# Nanobody substitutions at the surface of lipoprotein LpqN

Target, LpqN from Mycolicibacterium: MLTLQPASSGQPVLAIPQPAGWERNTTLDSQIVRGVIVNQSMRANDFTPNAVVTASQGPQGIDSEQKVIDAELTGLNQHGMTVETAEAGVVCGHASMRVGYTLEGRPVNAVIVGVRNGDTYYSAVVTMQTADPTNADYVRDMNTILGGFQVWF

Starting nanobody, numbered sequentially: QVQLVESGGGLVQAGGSLRLSCTASGYTKGIYVMAWYRQAPGKERELVAAITYSGNLAYADSVKGRFTISRDNTKNTVSLQMDSLKPEDTAVYYCNADKGLYGVPSDDVFWGQGTQVTVSS

Backbone model:
Amino acid sequence: MLTLQPASSGQPVLAIPQPAGWERNTTLDSQIVRGVIVNQSMRANDFTPNAVVTASQGPQGIDSEQKVIDAELTGLNQHGMTVETAEAGVVCGHASMRVGYTLEGRPVNAVIVGVRNGDTYYSAVVTMQTADPTNADYVRDMNTILGGFQVWF
Amino acid sequence: QVQLVESGGGLVQAGGSLRLSCTASGYTKGIYVMAWYRQAPGKERELVAAITYSGNLAYADSVKGRFTISRDNTKNTVSLQMDSLKPEDTAVYYCNADKGLYGVPSDDVFWGQGTQVTVSS
């Protein structure tokens, strides 16, 4: 498990599984991009598969965990991505949505979690993409990473 | 290639206000995060504020309640309203655009050239 500490007070602690072959990359670390792991051995078409964990405060006026998720879906749509698959769920007691879409010909899969802490709502997202969706080892590792996403206080 | 152009910096007295603006051009599809960072002389660059395409926010604790970030996705513009300015806000402010959610990590972060903000006491 890779554990990622909150960037600011009130944000949750985040964790994802880190299967063999997936390495921590800190180049994109920021107050929103909380952690990245990459797998160089699965590189295809000049693209290295990666998992990116982001966390941020939900937009002004948000009053439910589902509305955090709805805002993320609206943002994807406004940025030109069409959600192809969507499955509602729960992560550590918080509302979640697992989504699939395509970015520049690459399949993207993400788990979006709406997280309430007091009167404040946060978005926590793990996003994975590859240039070779037929790689069975990638699909296994992707399902492990996305399925093991954890958020807590 | 994404190009970021900042404007709005300058000299202001403590307690005053400034508004920074940054416009992204070029291949802007996939920009998930737009942000402002700042770097004071002899200090490391630090995040000031960030906003995602969906409107999610992050602020440094030192600017909460005084600074407001906003984003216009139709113009690819991010703005930073800076109120109640203090001398410790003096820094070069950099616009940042980040496709980290949607692209390869090392090739998807873009920076502006920076704009100076100076707050006199």

The site spanned a helix carrying LpqN's Glu72, Gly75 and His79, strands carrying Gln57, Thr127 and Gln129, and loops carrying Leu28, Ile32 and Phe47. All structures and outcomes here were computed, and none was tested experimentally.

## CDR2 and the edges of the site

The first design, Tyr53His, showed no departure from the starting nanobody in predicted affinity. Both rings lay against the target's Gly75 and His79, so the original was kept.

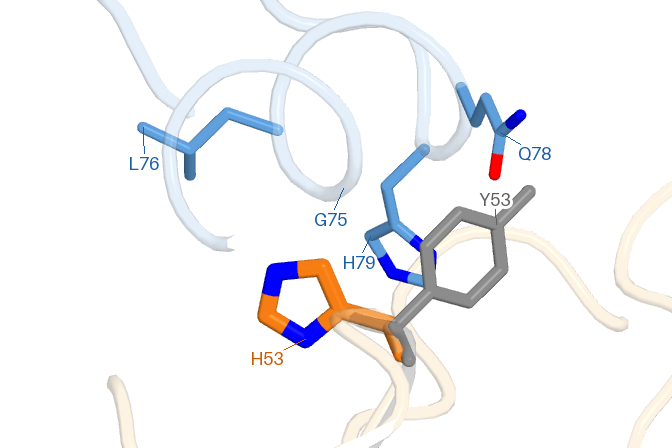
Tyr53His beside the target's Gly75, Leu76, Gln78 and His79, with the old side chain gray, the new one orange and target residues blue. Throughout, dashed lines are the polar contacts of just the one model drawn; the description keeps to bonds found in a majority of the models.

Leu57Thr with Val109Ile appeared neutral for modelled binding and was not kept. Binder position 57 retained its backbone hydrogen bond with the target's Gln57, which needs no particular side chain. Ile109 lost valine's contact with the target's Leu28, at no evident cost.

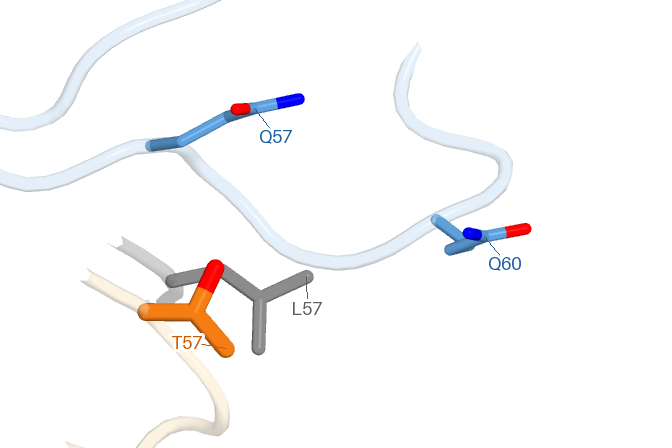
Leu57Thr beside the target's Gln57 and Gln60.

In silico, Tyr27His was also on par with the start, which remained the best design so far. Neither side chain consistently touched LpqN, although the pose shifted and some contacts elsewhere disappeared.

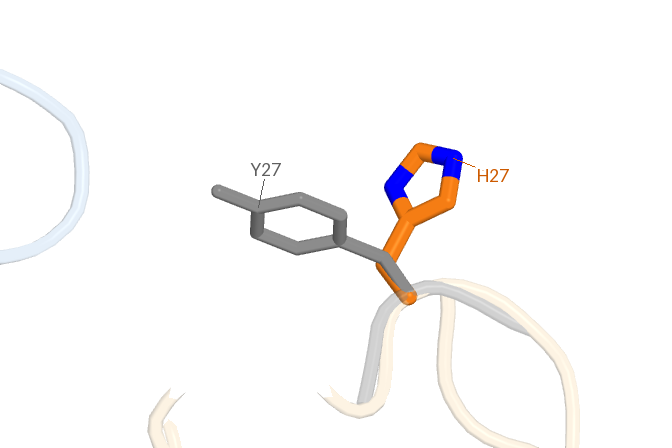
Tyr27His, with the old binder laid onto the new pose and no target residue close enough to draw.

## CDR3 and CDR1 over the strands

For Leu101Ser, Tyr102Phe and Pro105Ile together, the prediction was sharply up, and all three were carried forward. Ser101 preserved leucine's packing on the target's Thr127 and backbone hydrogen bond to Gln129. Phe102 lost tyrosine's backbone bond to Gln129 but added the target's Leu76 and His79 to its contacts with Met81 and Leu103. Ile105 only grazed LpqN, where proline had rested on Leu28. A ring without a hydroxyl plausibly suited the largely hydrophobic patch, but no substitution was tested alone.

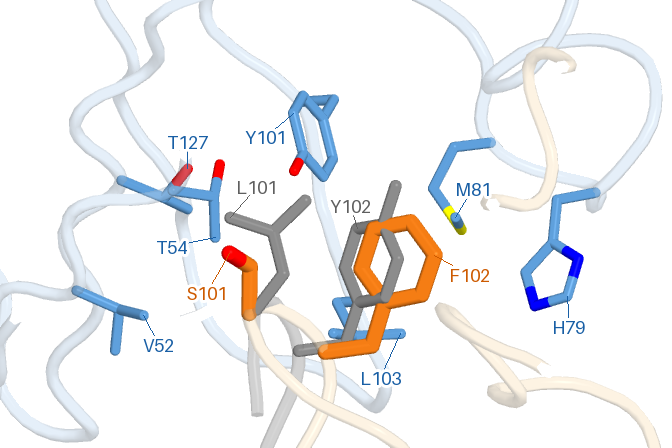
Tyr102Phe and Leu101Ser among the target's Val52, Thr54, His79, Met81, Tyr101, Leu103 and Thr127.

Against that new baseline, Tyr32Glu greatly raised predicted affinity and was kept. Tyrosine had packed against and hydrogen-bonded to the target's Thr54, whereas glutamate merely brushed Thr54 and His79. Elsewhere, the binder's Tyr27 gained a hydrogen bond to the target's Glu104, while other contacts went. Removing a bulky ring may have eased the fit, though the contacts did not clearly explain the gain.

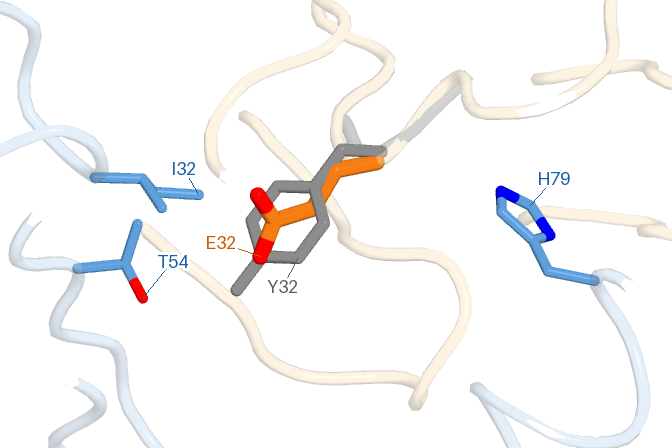
Tyr32Glu near the target's Ile32, Thr54 and His79.

## Along the helix

Ser54Val, Leu57Thr and Phe102Tyr brought a steep decline in predicted affinity and were discarded. Val54 touched the target's Ala71 but lost serine's hydrogen bonds to Ala71 and Glu72, while Thr57 kept its backbone bond. In a shifted pose, Tyr102 bonded to the target's Glu72 and left Met81 and Leu103. Either the lost serine or the displaced ring could have been responsible.

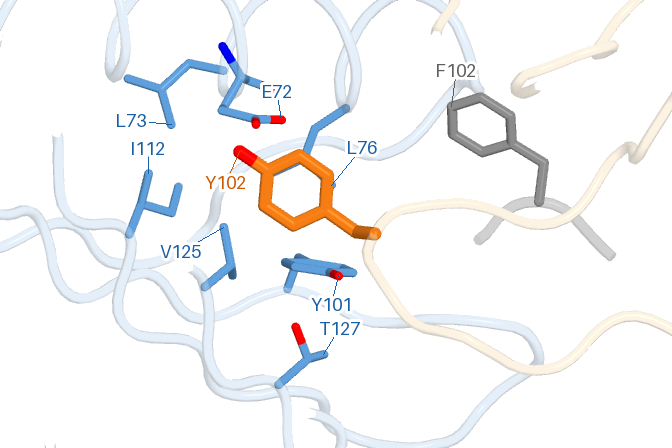
Phe102Tyr near the target's Glu72, Leu76, Tyr101 and Thr127, with the old binder laid onto the new pose.

Ser54Ala with Gly103Asp appeared to compromise modelled binding severely and was dropped. Alanine had no hydroxyl to offer the target's Glu72. Asp103 met the target's Phe47, an unpromising partner for a charge, and lost glycine's backbone hydrogen bond to Gln129. The pose moved as well.

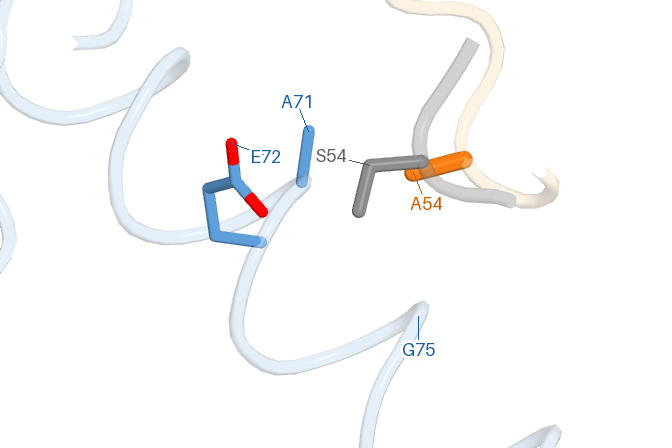
Ser54Ala beside the target's Ala71, Glu72 and Gly75.

The computed affinity of Ile31Leu fell far below the best design so far, so isoleucine stayed. The backbone hydrogen bond to the target's His79 gave way to a faint contact, and the binder's Tyr53 slid from the target's Gly75 and Leu76 toward Gln78. Moving a single side-chain branch may have changed how the neighbouring loops sat.

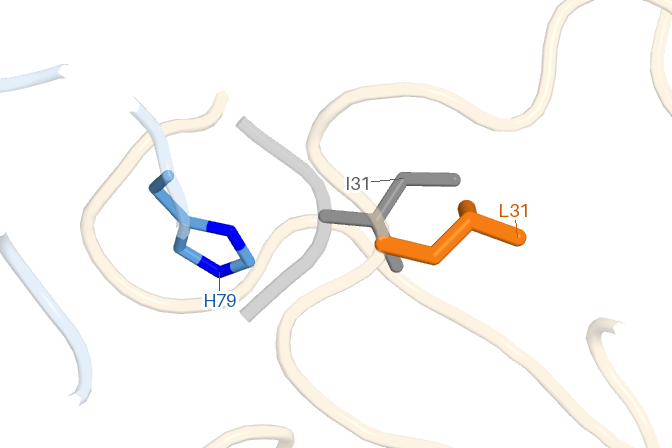
Ile31Leu beside the target's His79.

For Tyr53Phe with Asn56Gly, predicted binding was up, making this the best design so far. Phe53 retained tyrosine's packing on the target's Gly75, Leu76 and His79. Gly56 gave up asparagine's hydrogen bonds to the target's Ser56, Glu72 and Ser123, while the binder's Lys29 and Asp108 gained contacts with the target's Gly80 and Leu28. Those hydrogen bonds were evidently dispensable, perhaps because they barely repaid the cost of displacing water, but neither substitution could be credited alone.

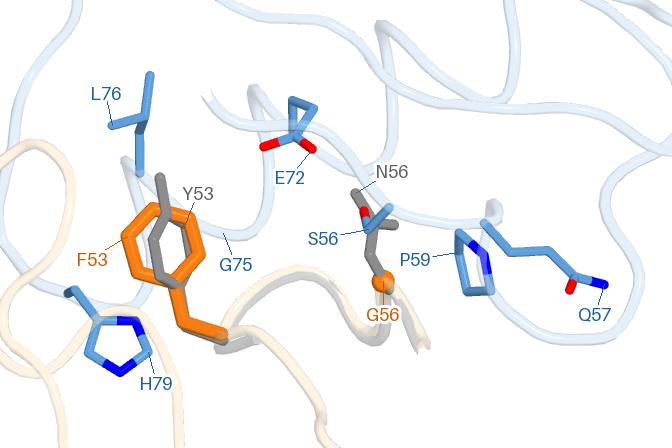
Tyr53Phe and Asn56Gly near the target's Ser56, Gln57, Glu72, Gly75, Leu76 and His79.

## The loops around the rim

Relative to that design, Lys29Tyr with Gly103Tyr greatly lowered predicted affinity and was rejected. Binder position 29 moved from the target's Gly80 to Leu103 and Glu104. Tyr103 kept the backbone bond to the target's Gln129, but the binder's Asn73 and Asp108 lost their packing. The contacts did not reveal which new ring was at fault.

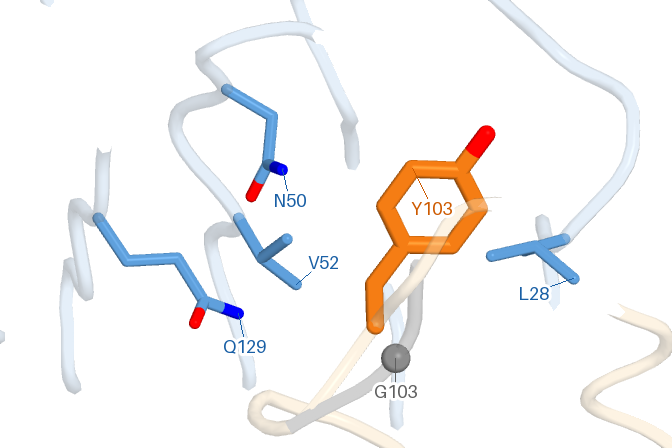
Gly103Tyr among the target's Leu28, Asn50, Val52 and Gln129.

Gly55Leu with Ile105Tyr left predicted affinity essentially unchanged and was not adopted. Leu55 packed on the target's Pro59, which glycine had only skimmed. Tyr105 exchanged isoleucine's packing on the target's Val38 and Asn50 for a hydrogen bond to the Thr48 backbone. Gains and losses may have cancelled.

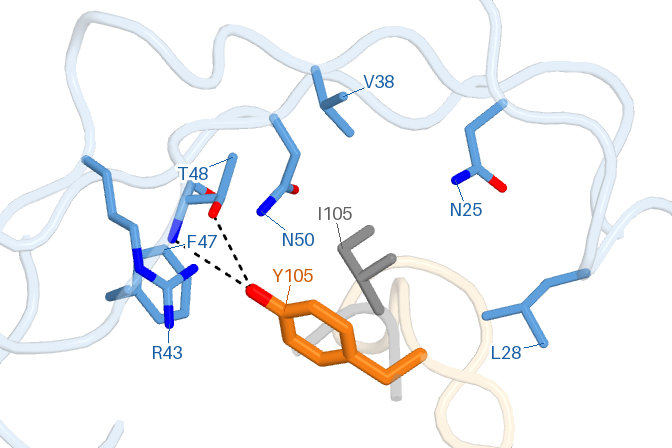
Ile105Tyr near the target's Leu28, Val38, Phe47, Thr48 and Asn50.

Glu32Trp, Ser54Asp and Leu57Ser appeared to damage modelled binding badly and were dropped. No reliable pose emerged, so the new contacts were unknown. Aspartate would have put a negative charge where serine had bonded to the target's Glu72, and tryptophan would have restored bulk near Thr54, but both explanations were conjecture.

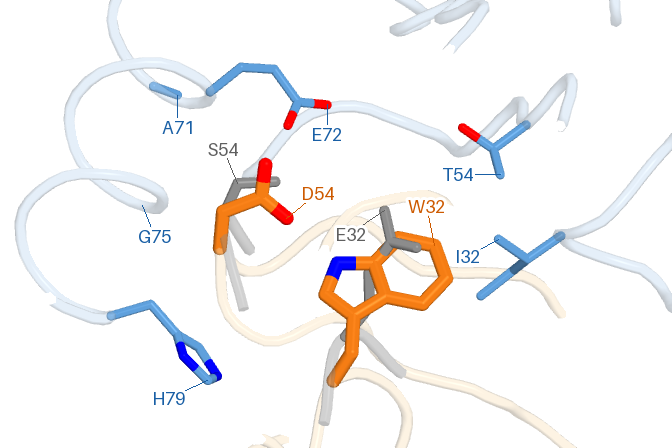
Ser54Asp and Glu32Trp with the target's Ile32, Thr54, Glu72 and His79.

In silico, Lys29Met with Gly56Leu also declined steeply and was discarded. Again the nanobody could not be placed with confidence. Lysine had touched the target's Gly80, and glycine had sat lightly against Ser56, Gln57 and Pro59, where leucine may have lacked room.

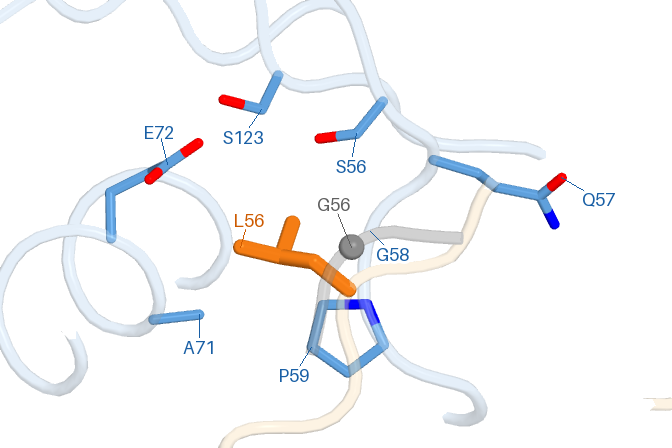
Gly56Leu with the target's Ser56, Gln57, Pro59, Glu72 and Ser123.

## Across the CDR2 and CDR3 faces

For Ala50Trp, Gly55Arg and Leu57Tyr, predicted binding was far down, and none was kept. Trp50 met the target's Ile32 as alanine had, and Arg55 reached Gln78, but Tyr57 lost the backbone bond with Gln57. The pose shifted, and CDR3 lost packing on the target's Phe47 and Val38, suggesting that the added bulk had displaced it.

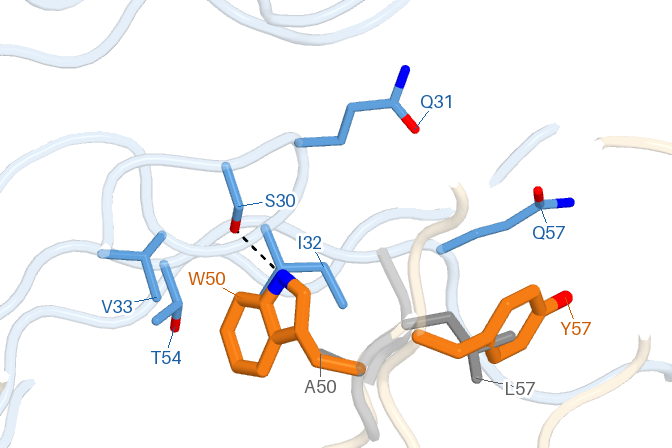
Ala50Trp and Leu57Tyr near the target's Gln31, Ile32 and Gln57, with the old binder laid onto the new pose.

Against the best design so far, Gly56Ser with Phe102Arg sharply lowered predicted affinity and was set aside. Ser56 added hydrogen bonds to the target's Ser56 and Gln57. Arg102 bonded to the target's Tyr101 and Gln129 and still touched Met81 and Leu103, but lost phenylalanine's contact with Leu76. The extra bonds may not have compensated for a charge in hydrophobic surroundings.

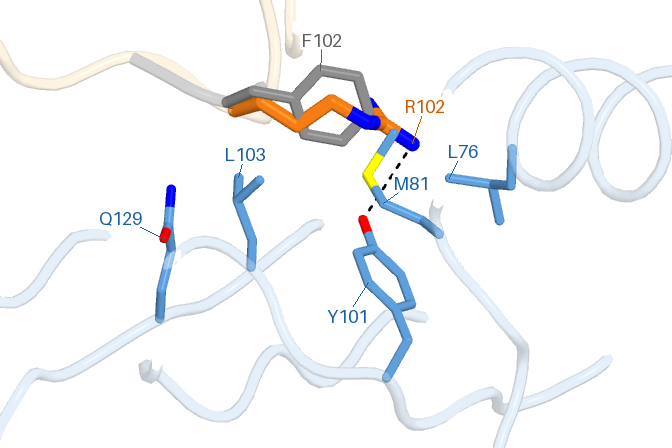
Phe102Arg among the target's Leu76, Met81, Tyr101, Leu103 and Gln129.

Phe53His, Leu57Val and Ser101Thr gave a large decline in predicted affinity and were not retained. His53 kept its helix packing and added hydrogen bonds to the target's Glu72. In the shifted pose, however, Val57 lost the backbone bond to the target's Gln57, and Thr101 lost those contacts serine had made with Thr127 and Gln129. Since histidine had earlier been tolerated at 53, the other two substitutions were likelier suspects.

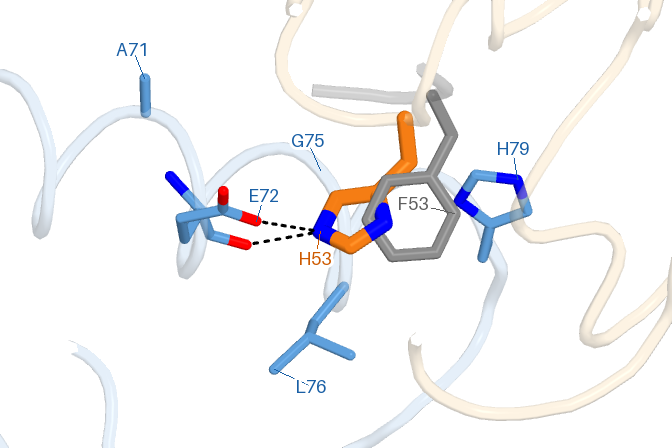
Phe53His beside the target's Glu72, Gly75, Leu76 and His79.

Ile31Val with Ser101Gly appeared to weaken modelled binding greatly and was dropped. Val31 made a backbone hydrogen bond to the target's His79, which isoleucine only grazed in this background. Gly101 lost both Thr127 and Gln129 on the target, and the pose moved, perhaps because glycine loosened CDR3.

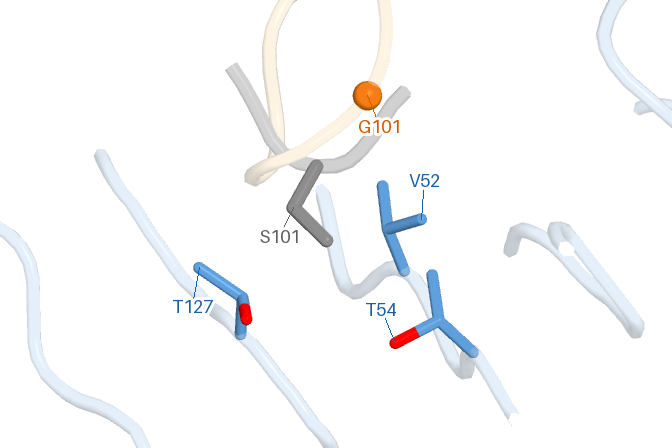
Ser101Gly near the target's Val52, Thr54 and Thr127.

The computed affinity of Ile105Pro with Asp108Glu fell far short of the best design so far, and neither was kept. Proline abandoned the target's Val38 and Asn50 for a slight touch on Leu28, while Glu108 lost aspartate's packing on Leu28. The pose shifted, consistent with this stretch of CDR3 helping to position the nanobody.

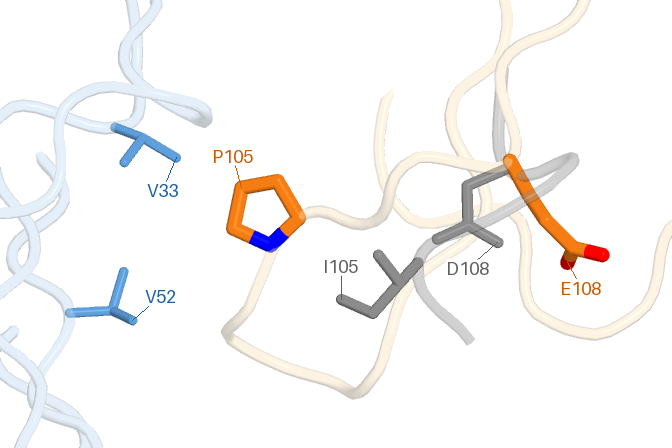
Ile105Pro and Asp108Glu near the target's Val33 and Val52, with the old binder laid onto the new pose.

## The interface as a whole

The best design overall carried Tyr32Glu, Tyr53Phe, Asn56Gly, Leu101Ser, Tyr102Phe and Pro105Ile. It was predicted to bind far better than the start, with a confidently modelled interface.

Final nanobody: QVQLVESGGGLVQAGGSLRLSCTASGYTKGIEVMAWYRQAPGKERELVAAITFSGGLAYADSVKGRFTISRDNTKNTVSLQMDSLKPEDTAVYYCNADKGSFGVISDDVFWGQGTQVTVSS

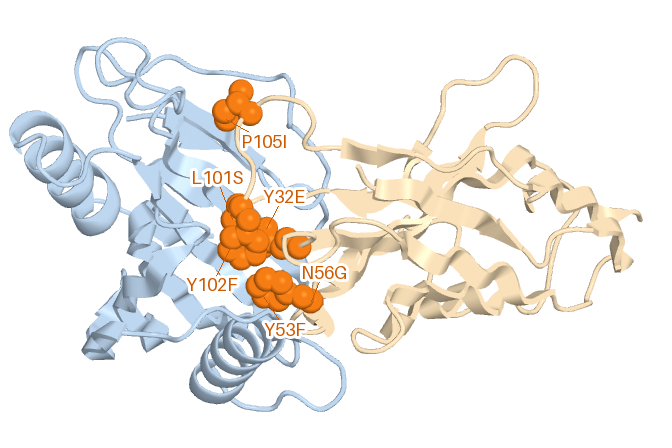
The final complex, with the target pale blue, the binder pale orange and side chains that differ from the start as orange spheres.

The predictions favored two rings on and beside LpqN's helix: binder Phe53 against Gly75, Leu76 and His79, and binder Phe102 against Leu76, Met81, Tyr101 and Leu103. They also favored a small hydrogen-bond donor, binder Ser54, facing the target's Glu72. Backbone bonds joined binder position 57 to the target's Gln57, and positions 101 and 103 to Gln129. The binder's Val104 and Ile105 covered the target's Phe47, Val38 and Asn50, while its Val33, Ala50 and Thr52 surrounded the target's Ile32.

Within the binder, the predictions preferred glutamate to tyrosine at 32 and isoleucine to leucine at 31, and the best design had glycine at 56 and 103 and serine at 101. They argued against replacing Ser54, putting a charge at 102 or crowding CDR2 with several large residues, although those lessons came from combined substitutions. Extra side-chain hydrogen bonds were a poor guide: the favored design kept its hydrophobic packing and backbone pairing together.